# Fitting a minibinder to an insect Ig-like domain

A tyrosine projects from a β-strand of the target, an Ig-like domain-containing protein from Neoptera, offering both an aromatic face and a hydroxyl group. A 69-residue minibinder covers it and its surroundings with two helices and an N-terminal loop.

Target sequence: MDFLCFRVTDPPEITLKPKSQQVLNGSVVAFYCAARGDPNPSLYWRKNGKRVSENASRYKLMNFTQPGISLLKIEPVRLQRDNATYECIAENGVGDPVSVEATLTVIEGKSLA

Starting binder: QQNLNSGVDQESVDRFKRLLRRLERLIAAAGGKEKRKLEKERRRMKAVIKEDEATLKADQEAARRAAQQ

Folding the sequences together gives this model.
């Protein structure tokens, strides 16, 4: 069969961006990211340029492929260790991967602005 | 200070819920093994939404108590 099967493809486009946040030590933080594309994109996270492990004890990754969604939850956040730039990357093999960043600043349990 | 609340926000949860509605449509159109895979994703997504809504509710109650002082 030489059917002209034209695959419809679209490179990834981020449709839900994570938000930069400043939170108290010990809080719960969630970064949401979603992307569309055809094929549906795969999403993953980097923390200061290093890929975030899915099995880290305080880090919970929930990935979905239909549609392309990733949630990175940190419960609880810790001073200094979790201060970082977190990058959501979406890729589907069509064109270049796309990414977006959000920062987390964890502060003391004092009253700080 | 507005940044001292939980890092779970209502807007992001609401958008996540809209993505769940899209998944429901995909499930309705799917069959067989693909449908079962999508139903598993639906279950996982619903669990995340419930957990995050509970966090938001707790944060709203805490903010309400703080405002009454």
């Amino acid at each position: 069969m030489d059917f002209l099967c034209f695959r419809v493809t679209d490179p990834p486009e981020i449709t839900l961006k994570p938000k930069s946040q400043q939170v108290l030590n010990g809080s719960v933080v969630a970064f949401y990211c979603a992307a569309r594309g055809d094929p549906n994109p795969s999403l993953y996270w980097r923390k200061n340029g290093k890929r975030v492990s899915e099995n880290a004890s305080r880090y919970k990754l929930m990935n979905f492929t239909q549609p392309g969604i990733s949630l990175l939850k940190i419960e609880p956040v810790r001073l200094q260790r979790d201060n970082a730039t977190y990058e959501c990357i979406a890729e589907n093999g069509v064109g270049d991967p796309v990414s977006v960043e959000a920062t987390l600043t964890v502060i003391e349990g004092k009253s700080l602005a | 200070q507005q940044n001292l609340n939980s890092g779970v926000d209502q807007e992001s949860v609401d958008r996540f819920k809209r993505l769940l509605r899209r998944l429901e449509r995909l499930i309705a159109a799917a069959g067989g093994k693909e449908k079962r895979k999508l139903e598993k994703e639906r279950r996982r997504m619903k669990a995340v939404i419930k957990e995050d809504e509970a966090t938001l509710k707790a944060d709203q109650e805490a903010a309400r108590r703080a405002a009454q002082q």

All structures and outcomes here are computed predictions, plausible but untested by experiment. Each mutant is compared with the parent sequence, the best design so far. Residues belong to the binder unless marked as the target's.

## 1. L19F

L19, in helix 1, rests against target P67 and I69. What does L19F do?

The mutant ranks higher and becomes the parent sequence. F19 keeps those contacts and also reaches target A34, so the larger ring probably fills this nonpolar patch better.

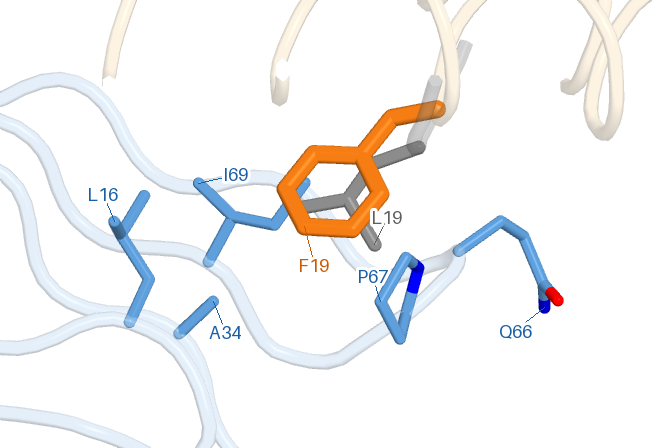
L19F near target A34, P67 and I69, with the old side chain gray, the new one orange and target residues blue. Throughout, dashed lines are the polar contacts of just the one model drawn; the discussion ignores those that don't recur across predictions.

## 2. E41K

E41, in helix 2, lies against target F64 and T65, hydrogen-bonding to the threonine's backbone and side chain. How does E41K fare?

Predicted binding is greatly reduced, and no reliable binding arrangement emerges. Lysine cannot accept hydrogen bonds as glutamate does, which likely removes an anchor.

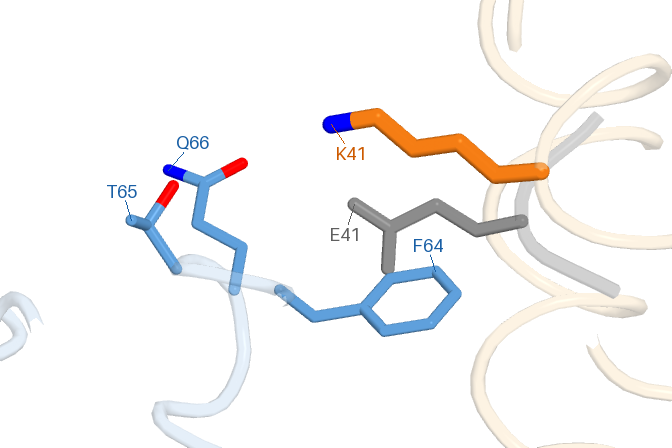
E41K beside target F64, T65 and Q66.

## 3. F16Y and R22K

In helix 1, F16 touches target Y32, F64 and I69, while R22 hydrogen-bonds to target Q66. What follows from F16Y with R22K?

This mutant ranks far lower. Y16 contacts target Y32 and L71 and hydrogen-bonds to the target S70 backbone, while K22 has no lasting partner. Accommodating the hydroxyl may displace the ring, but either change could be responsible.

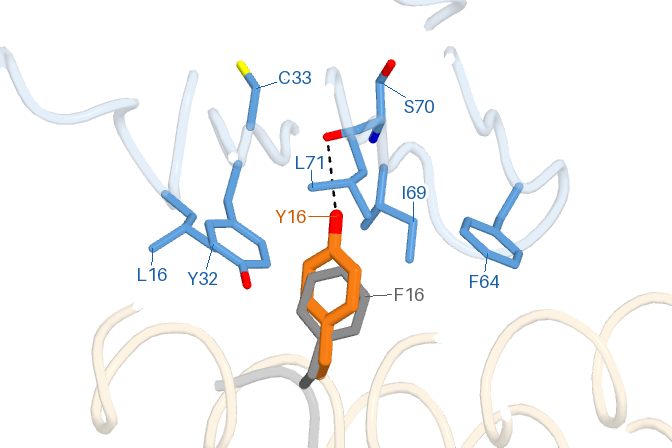
F16Y among target Y32, F64, I69, S70 and L71.

## 4. E11D and F19V

E11, in helix 1, forms a salt bridge with target K19, and F19 covers target A34, P67 and I69. What if E11D and F19V shorten both?

The pair is predicted to diminish binding sharply. D11 loses the bridge, V19 misses target A34, and R15 loses its bond to the target T15 backbone. Insufficient reach at either changed position is a plausible cause.

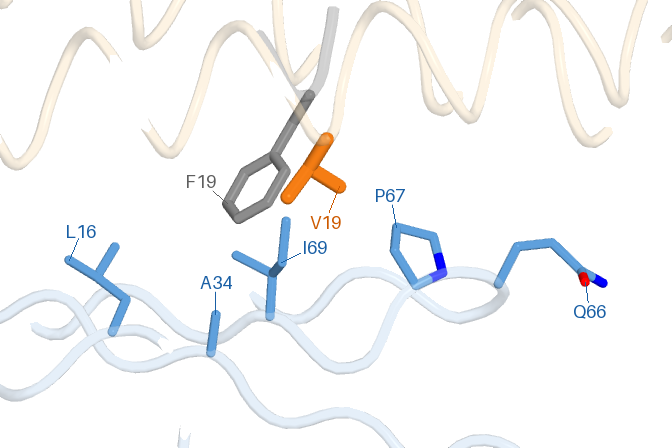
F19V facing target A34, P67 and I69.

## 5. E11D and F16L

E11 pairs with target K19, and F16 meets target Y32, F64 and I69. How does E11D do alongside F16L?

Predicted binding is reduced. D11 again loses the bridge, and L16 trades target F64 for L71. The short acid is a recurring suspect, though losing the aromatic ring may also matter.

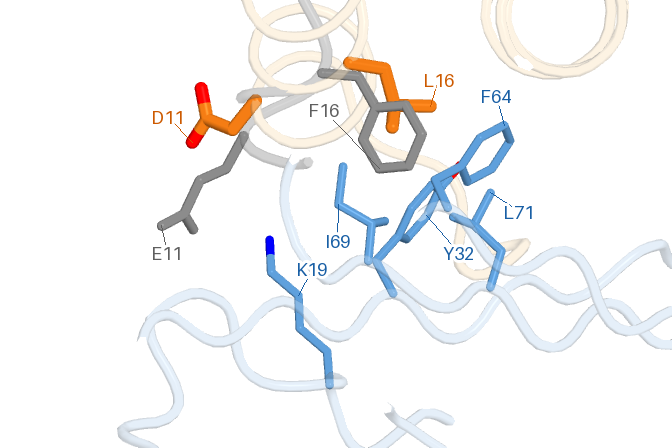
F16L and E11D with target K19, Y32, F64, I69 and L71.

## 6. N5Q and E51R

Loop residue N5 grazes target Q21, Q22 and V23. E51, in helix 2, bridges to target K73 but sits near the negative target E75. What do N5Q and E51R bring?

They are predicted to boost binding, and both enter the parent sequence. Q5 stays peripheral, while R51 bridges to target E75. That pairing may outweigh the new repulsion from target K73, although neither change is tested alone.

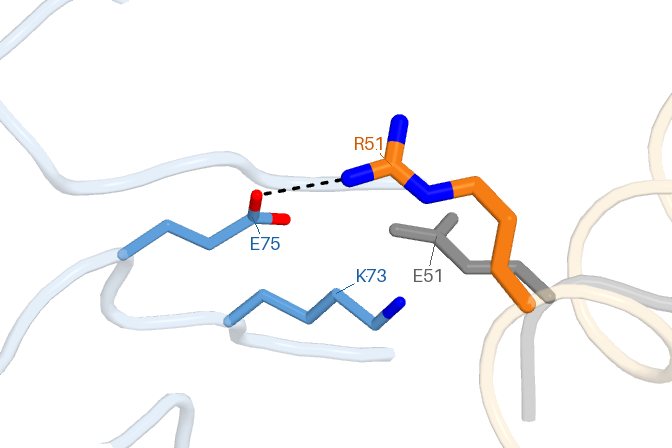
E51R beside target K73 and E75.

## 7. D52F and R65Y

In helix 2, D52 hydrogen-bonds to target Y32 and pairs with target K73, whereas R65 makes no persistent contact. What is the effect of D52F with R65Y?

The mutant ranks far lower. F52 lies against target A30 and L71, Y65 remains unengaged, and G7 loses its backbone bond to target A30. Nonpolar contact apparently cannot replace the aspartate's polar bonds.

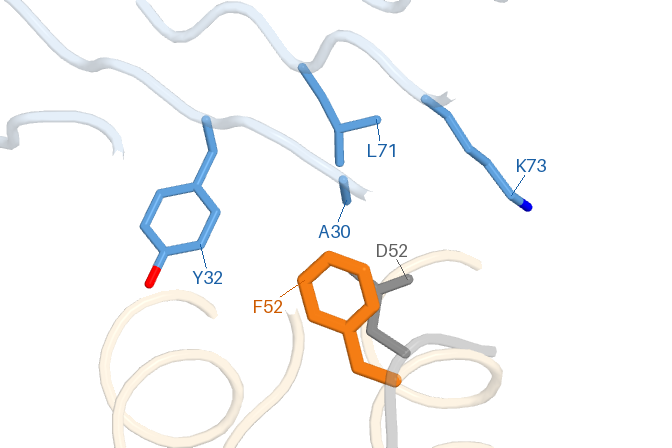
D52F near target A30, Y32, L71 and K73.

## 8. S6G and V48I

Loop residue S6 brushes target Q21 and V23, and V48, in helix 2, sits against target M62 and L71. Where do S6G and V48I leave the design?

It ranks lower. G6 remains marginal and I48 adds target F64, but E41 no longer nestles against target T65. Crowding by isoleucine or a floppier loop could explain the decline.

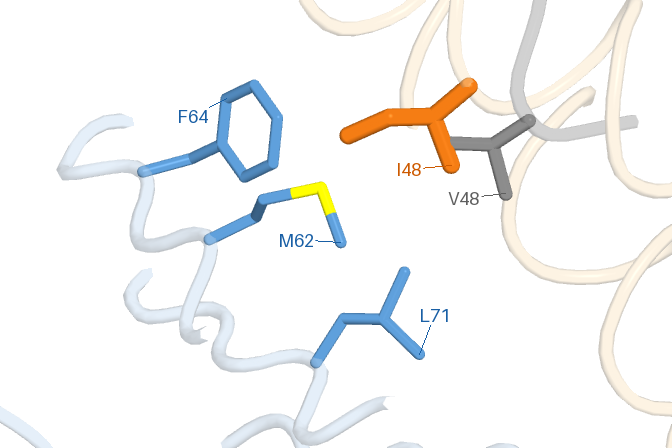
V48I against target M62, F64 and L71.

## 9. Q2A and R22E

Q2, near the N-terminus, skims target L24, and R22 now only grazes target P67. What happens with Q2A and R22E?

Predicted binding is greatly reduced, and the binder cannot be placed reliably. Such light contacts do not explain the loss, though the charge reversal may contribute.

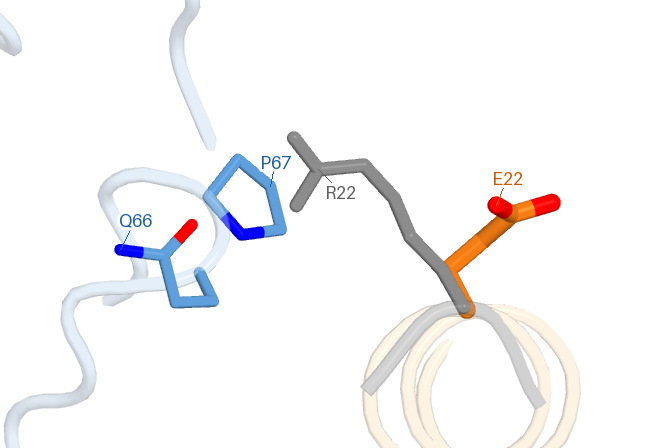
R22E, overlaid on the parent's pose, near target Q66 and P67.

## 10. S6N and R44K

S6 lightly touches target Q21 and V23. R44, in helix 2, hydrogen-bonds to the target N63 backbone and leans on target F64. How do S6N and R44K compare?

Predicted binding is improved, and both changes join the parent sequence. K44 preserves the arginine's contacts, while N6 settles against target V28 and hydrogen-bonds to its backbone. A better-secured loop is the likelier explanation, though the changes are not separated.

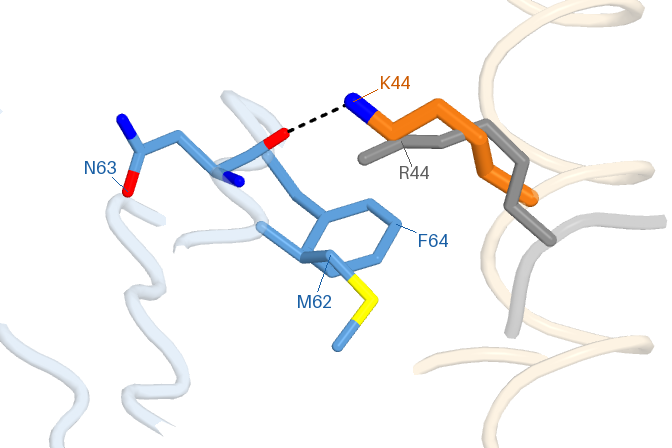
R44K alongside target M62, N63 and F64.

## 11. Q2N and D9W

In the loop, Q2 now has no regular partner, and D9 forms a salt bridge with target K19. What comes of Q2N with D9W?

This mutant ranks far lower. N2 stays free, W9 moves onto target A30, and N6 and G7 lose their bonds to target V28. The bulky, uncharged ring probably unsettles the loop as well as removing the bridge.

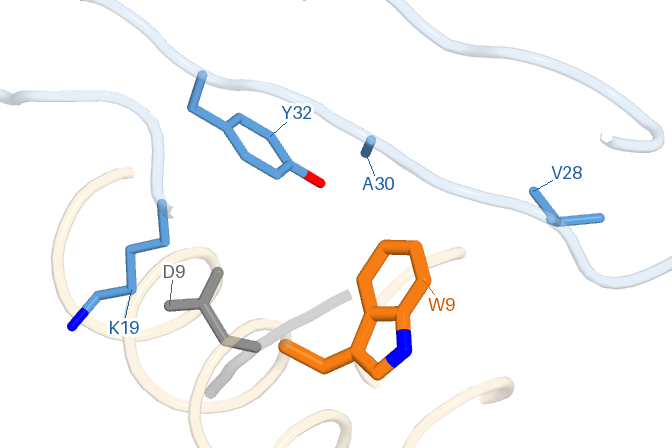
D9W among target K19, V28, A30 and Y32.

## 12. F19Y and E41K

F19 contacts target A34, P67 and I69, and E41 hydrogen-bonds to target T65. What does combining F19Y with E41K do?

It is predicted to diminish binding greatly, leaving no dependable placement. E41K did this alone in mutant 2, so it probably suffices here.

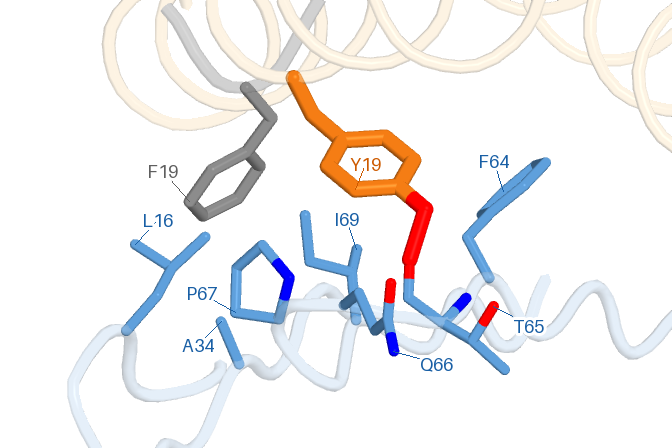
F19Y near target A34, P67 and I69.

## 13. R51E and D52Q

R51 pairs with target E75, and D52 bonds to target Y32 and K73. How does the design respond to R51E and D52Q?

It ranks far lower. E51 bridges to target K73, but Q52 merely touches target Y32. The binder shifts, and its loop releases target V28. An acid at 51 seemingly cannot stand in for one at 52.

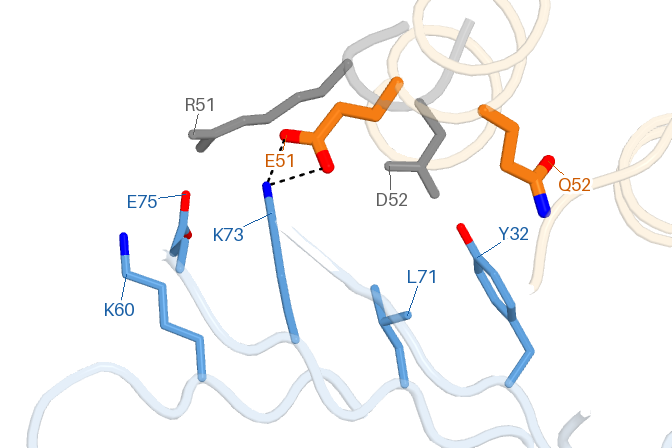
R51E and D52Q with target Y32, K60, K73 and E75.

## 14. N6M and F19Y

N6 holds target V28, and F19 covers target A34, P67 and I69. What results from N6M with F19Y?

Predicted binding is reduced. Y19 retains the ring's contacts, whereas M6 only brushes target Q21 and G7 loses its bond to target V28. This points toward the loop change without clearing the added hydroxyl.

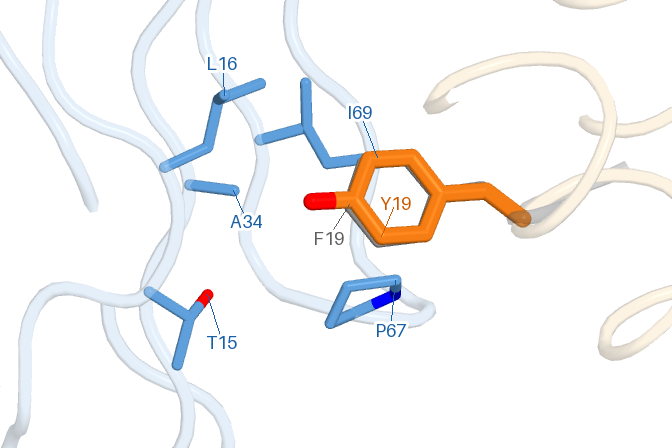
F19Y beside target L16, A34, P67 and I69.

## 15. S12L

S12, in helix 1, sits against target Y32. What does the larger side chain of S12L do?

The mutant ranks lower. L12 adds contact with target L16, but G7 loses its backbone bonds to target V28 and A30. The extra bulk likely pries the loop off that strand.

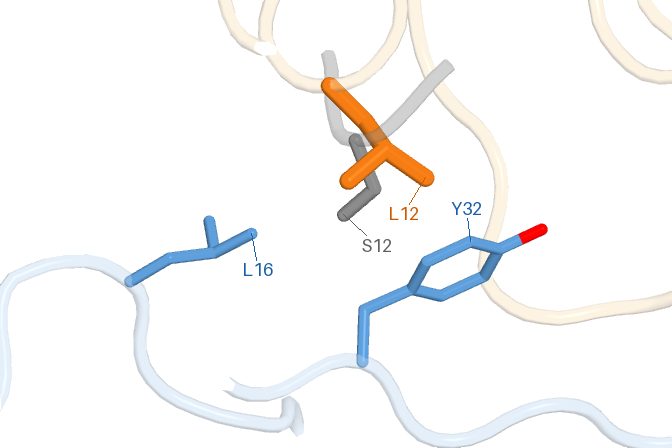
S12L next to target L16 and Y32.

## 16. K44M and D52W

K44 engages target N63 and F64, and D52 bonds to target Y32 and K73. How do K44M and D52W fare?

Predicted binding is sharply reduced. M44 touches target M62 and F64, and W52 touches target Y32 and L71, but the binder shifts and its loop leaves target V28. The lost polar bonds probably help keep it aligned.

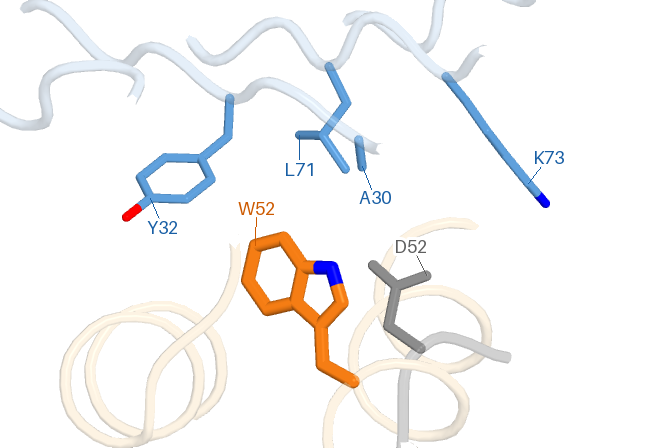
D52W among target A30, Y32, L71 and K73.

## 17. L38F

L38, in helix 2, just reaches target Q66. What follows from L38F?

The change is predicted to diminish binding. F38 makes fuller contact with target Q66, yet D9 loses its salt bridge to target K19. That may be a poor trade, though the contacts do not show how the effects are linked.

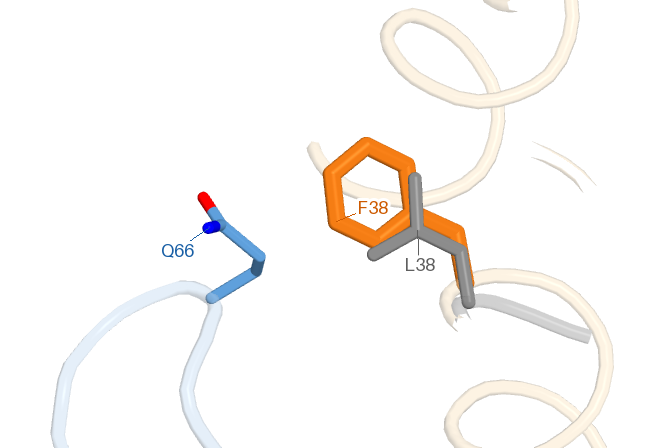
L38F beside target Q66.

## 18. K44M and D52M

K44 bonds to the target N63 backbone, and D52 to target Y32 and K73. What if K44M and D52M put flexible, nonpolar chains at both positions?

This mutant ranks far lower. M44 rests on target F64 and M52 on target Y32, while the binder shifts and releases target V28. Because phenylalanine, glutamine, tryptophan and methionine at 52 all accompany large losses, removing the aspartate is the likely common cause, though never tested alone.

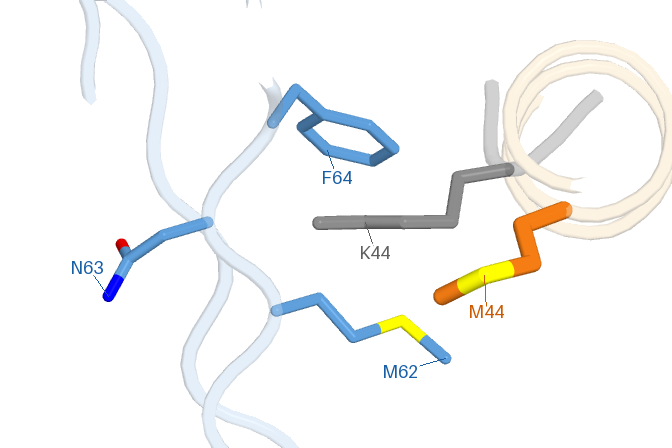
K44M near target M62, N63 and F64.

## What this target wants from a binder

The best design is mutant 10, carrying N5Q, S6N, L19F, R44K and E51R. It ranks far higher than the start, and its interface is predicted with confidence.

Final binder: QQNLQNGVDQESVDRFKRFLRRLERLIAAAGGKEKRKLEKERRKMKAVIKRDEATLKADQEAARRAAQQ

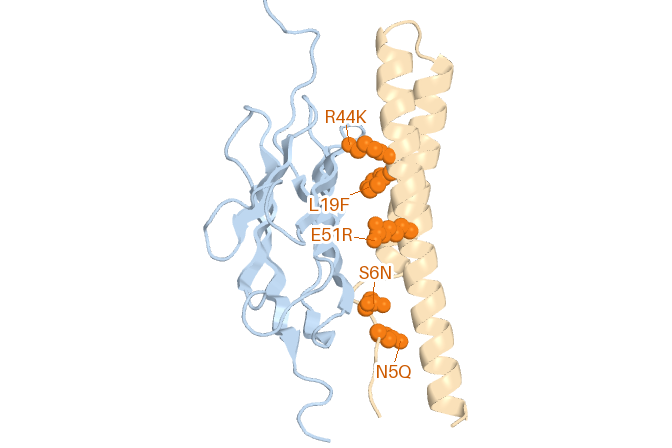
The final complex, with the target pale blue, the binder pale orange and side chains that differ from the start as orange spheres.

The predictions favor a nonpolar center: phenylalanine at 16 against target Y32 and I69, phenylalanine at 19 reaching target A34 and P67, and M45 and V48 covering target M62, F64 and L71.

Around it they favor well-placed acids, especially E41 for target T65 and D52 for target Y32 and K73, along with D9 and E11 for target K19. Arginine at 51 appears to suit target E75, while R15 and K44 donate hydrogen bonds to the target backbone. Asparagine at 6 and a small residue at 12 seem to help G7 pair with the strand bearing target V28 and A30.

The predictions disfavor lysine at 41 and extra bulk at 12 or 38. With less certainty, since the changes come in pairs, they also disfavor replacing D9, E11, R22 or D52. Added nonpolar contact looks worthwhile only when the surrounding hydrogen bonds and salt bridges survive.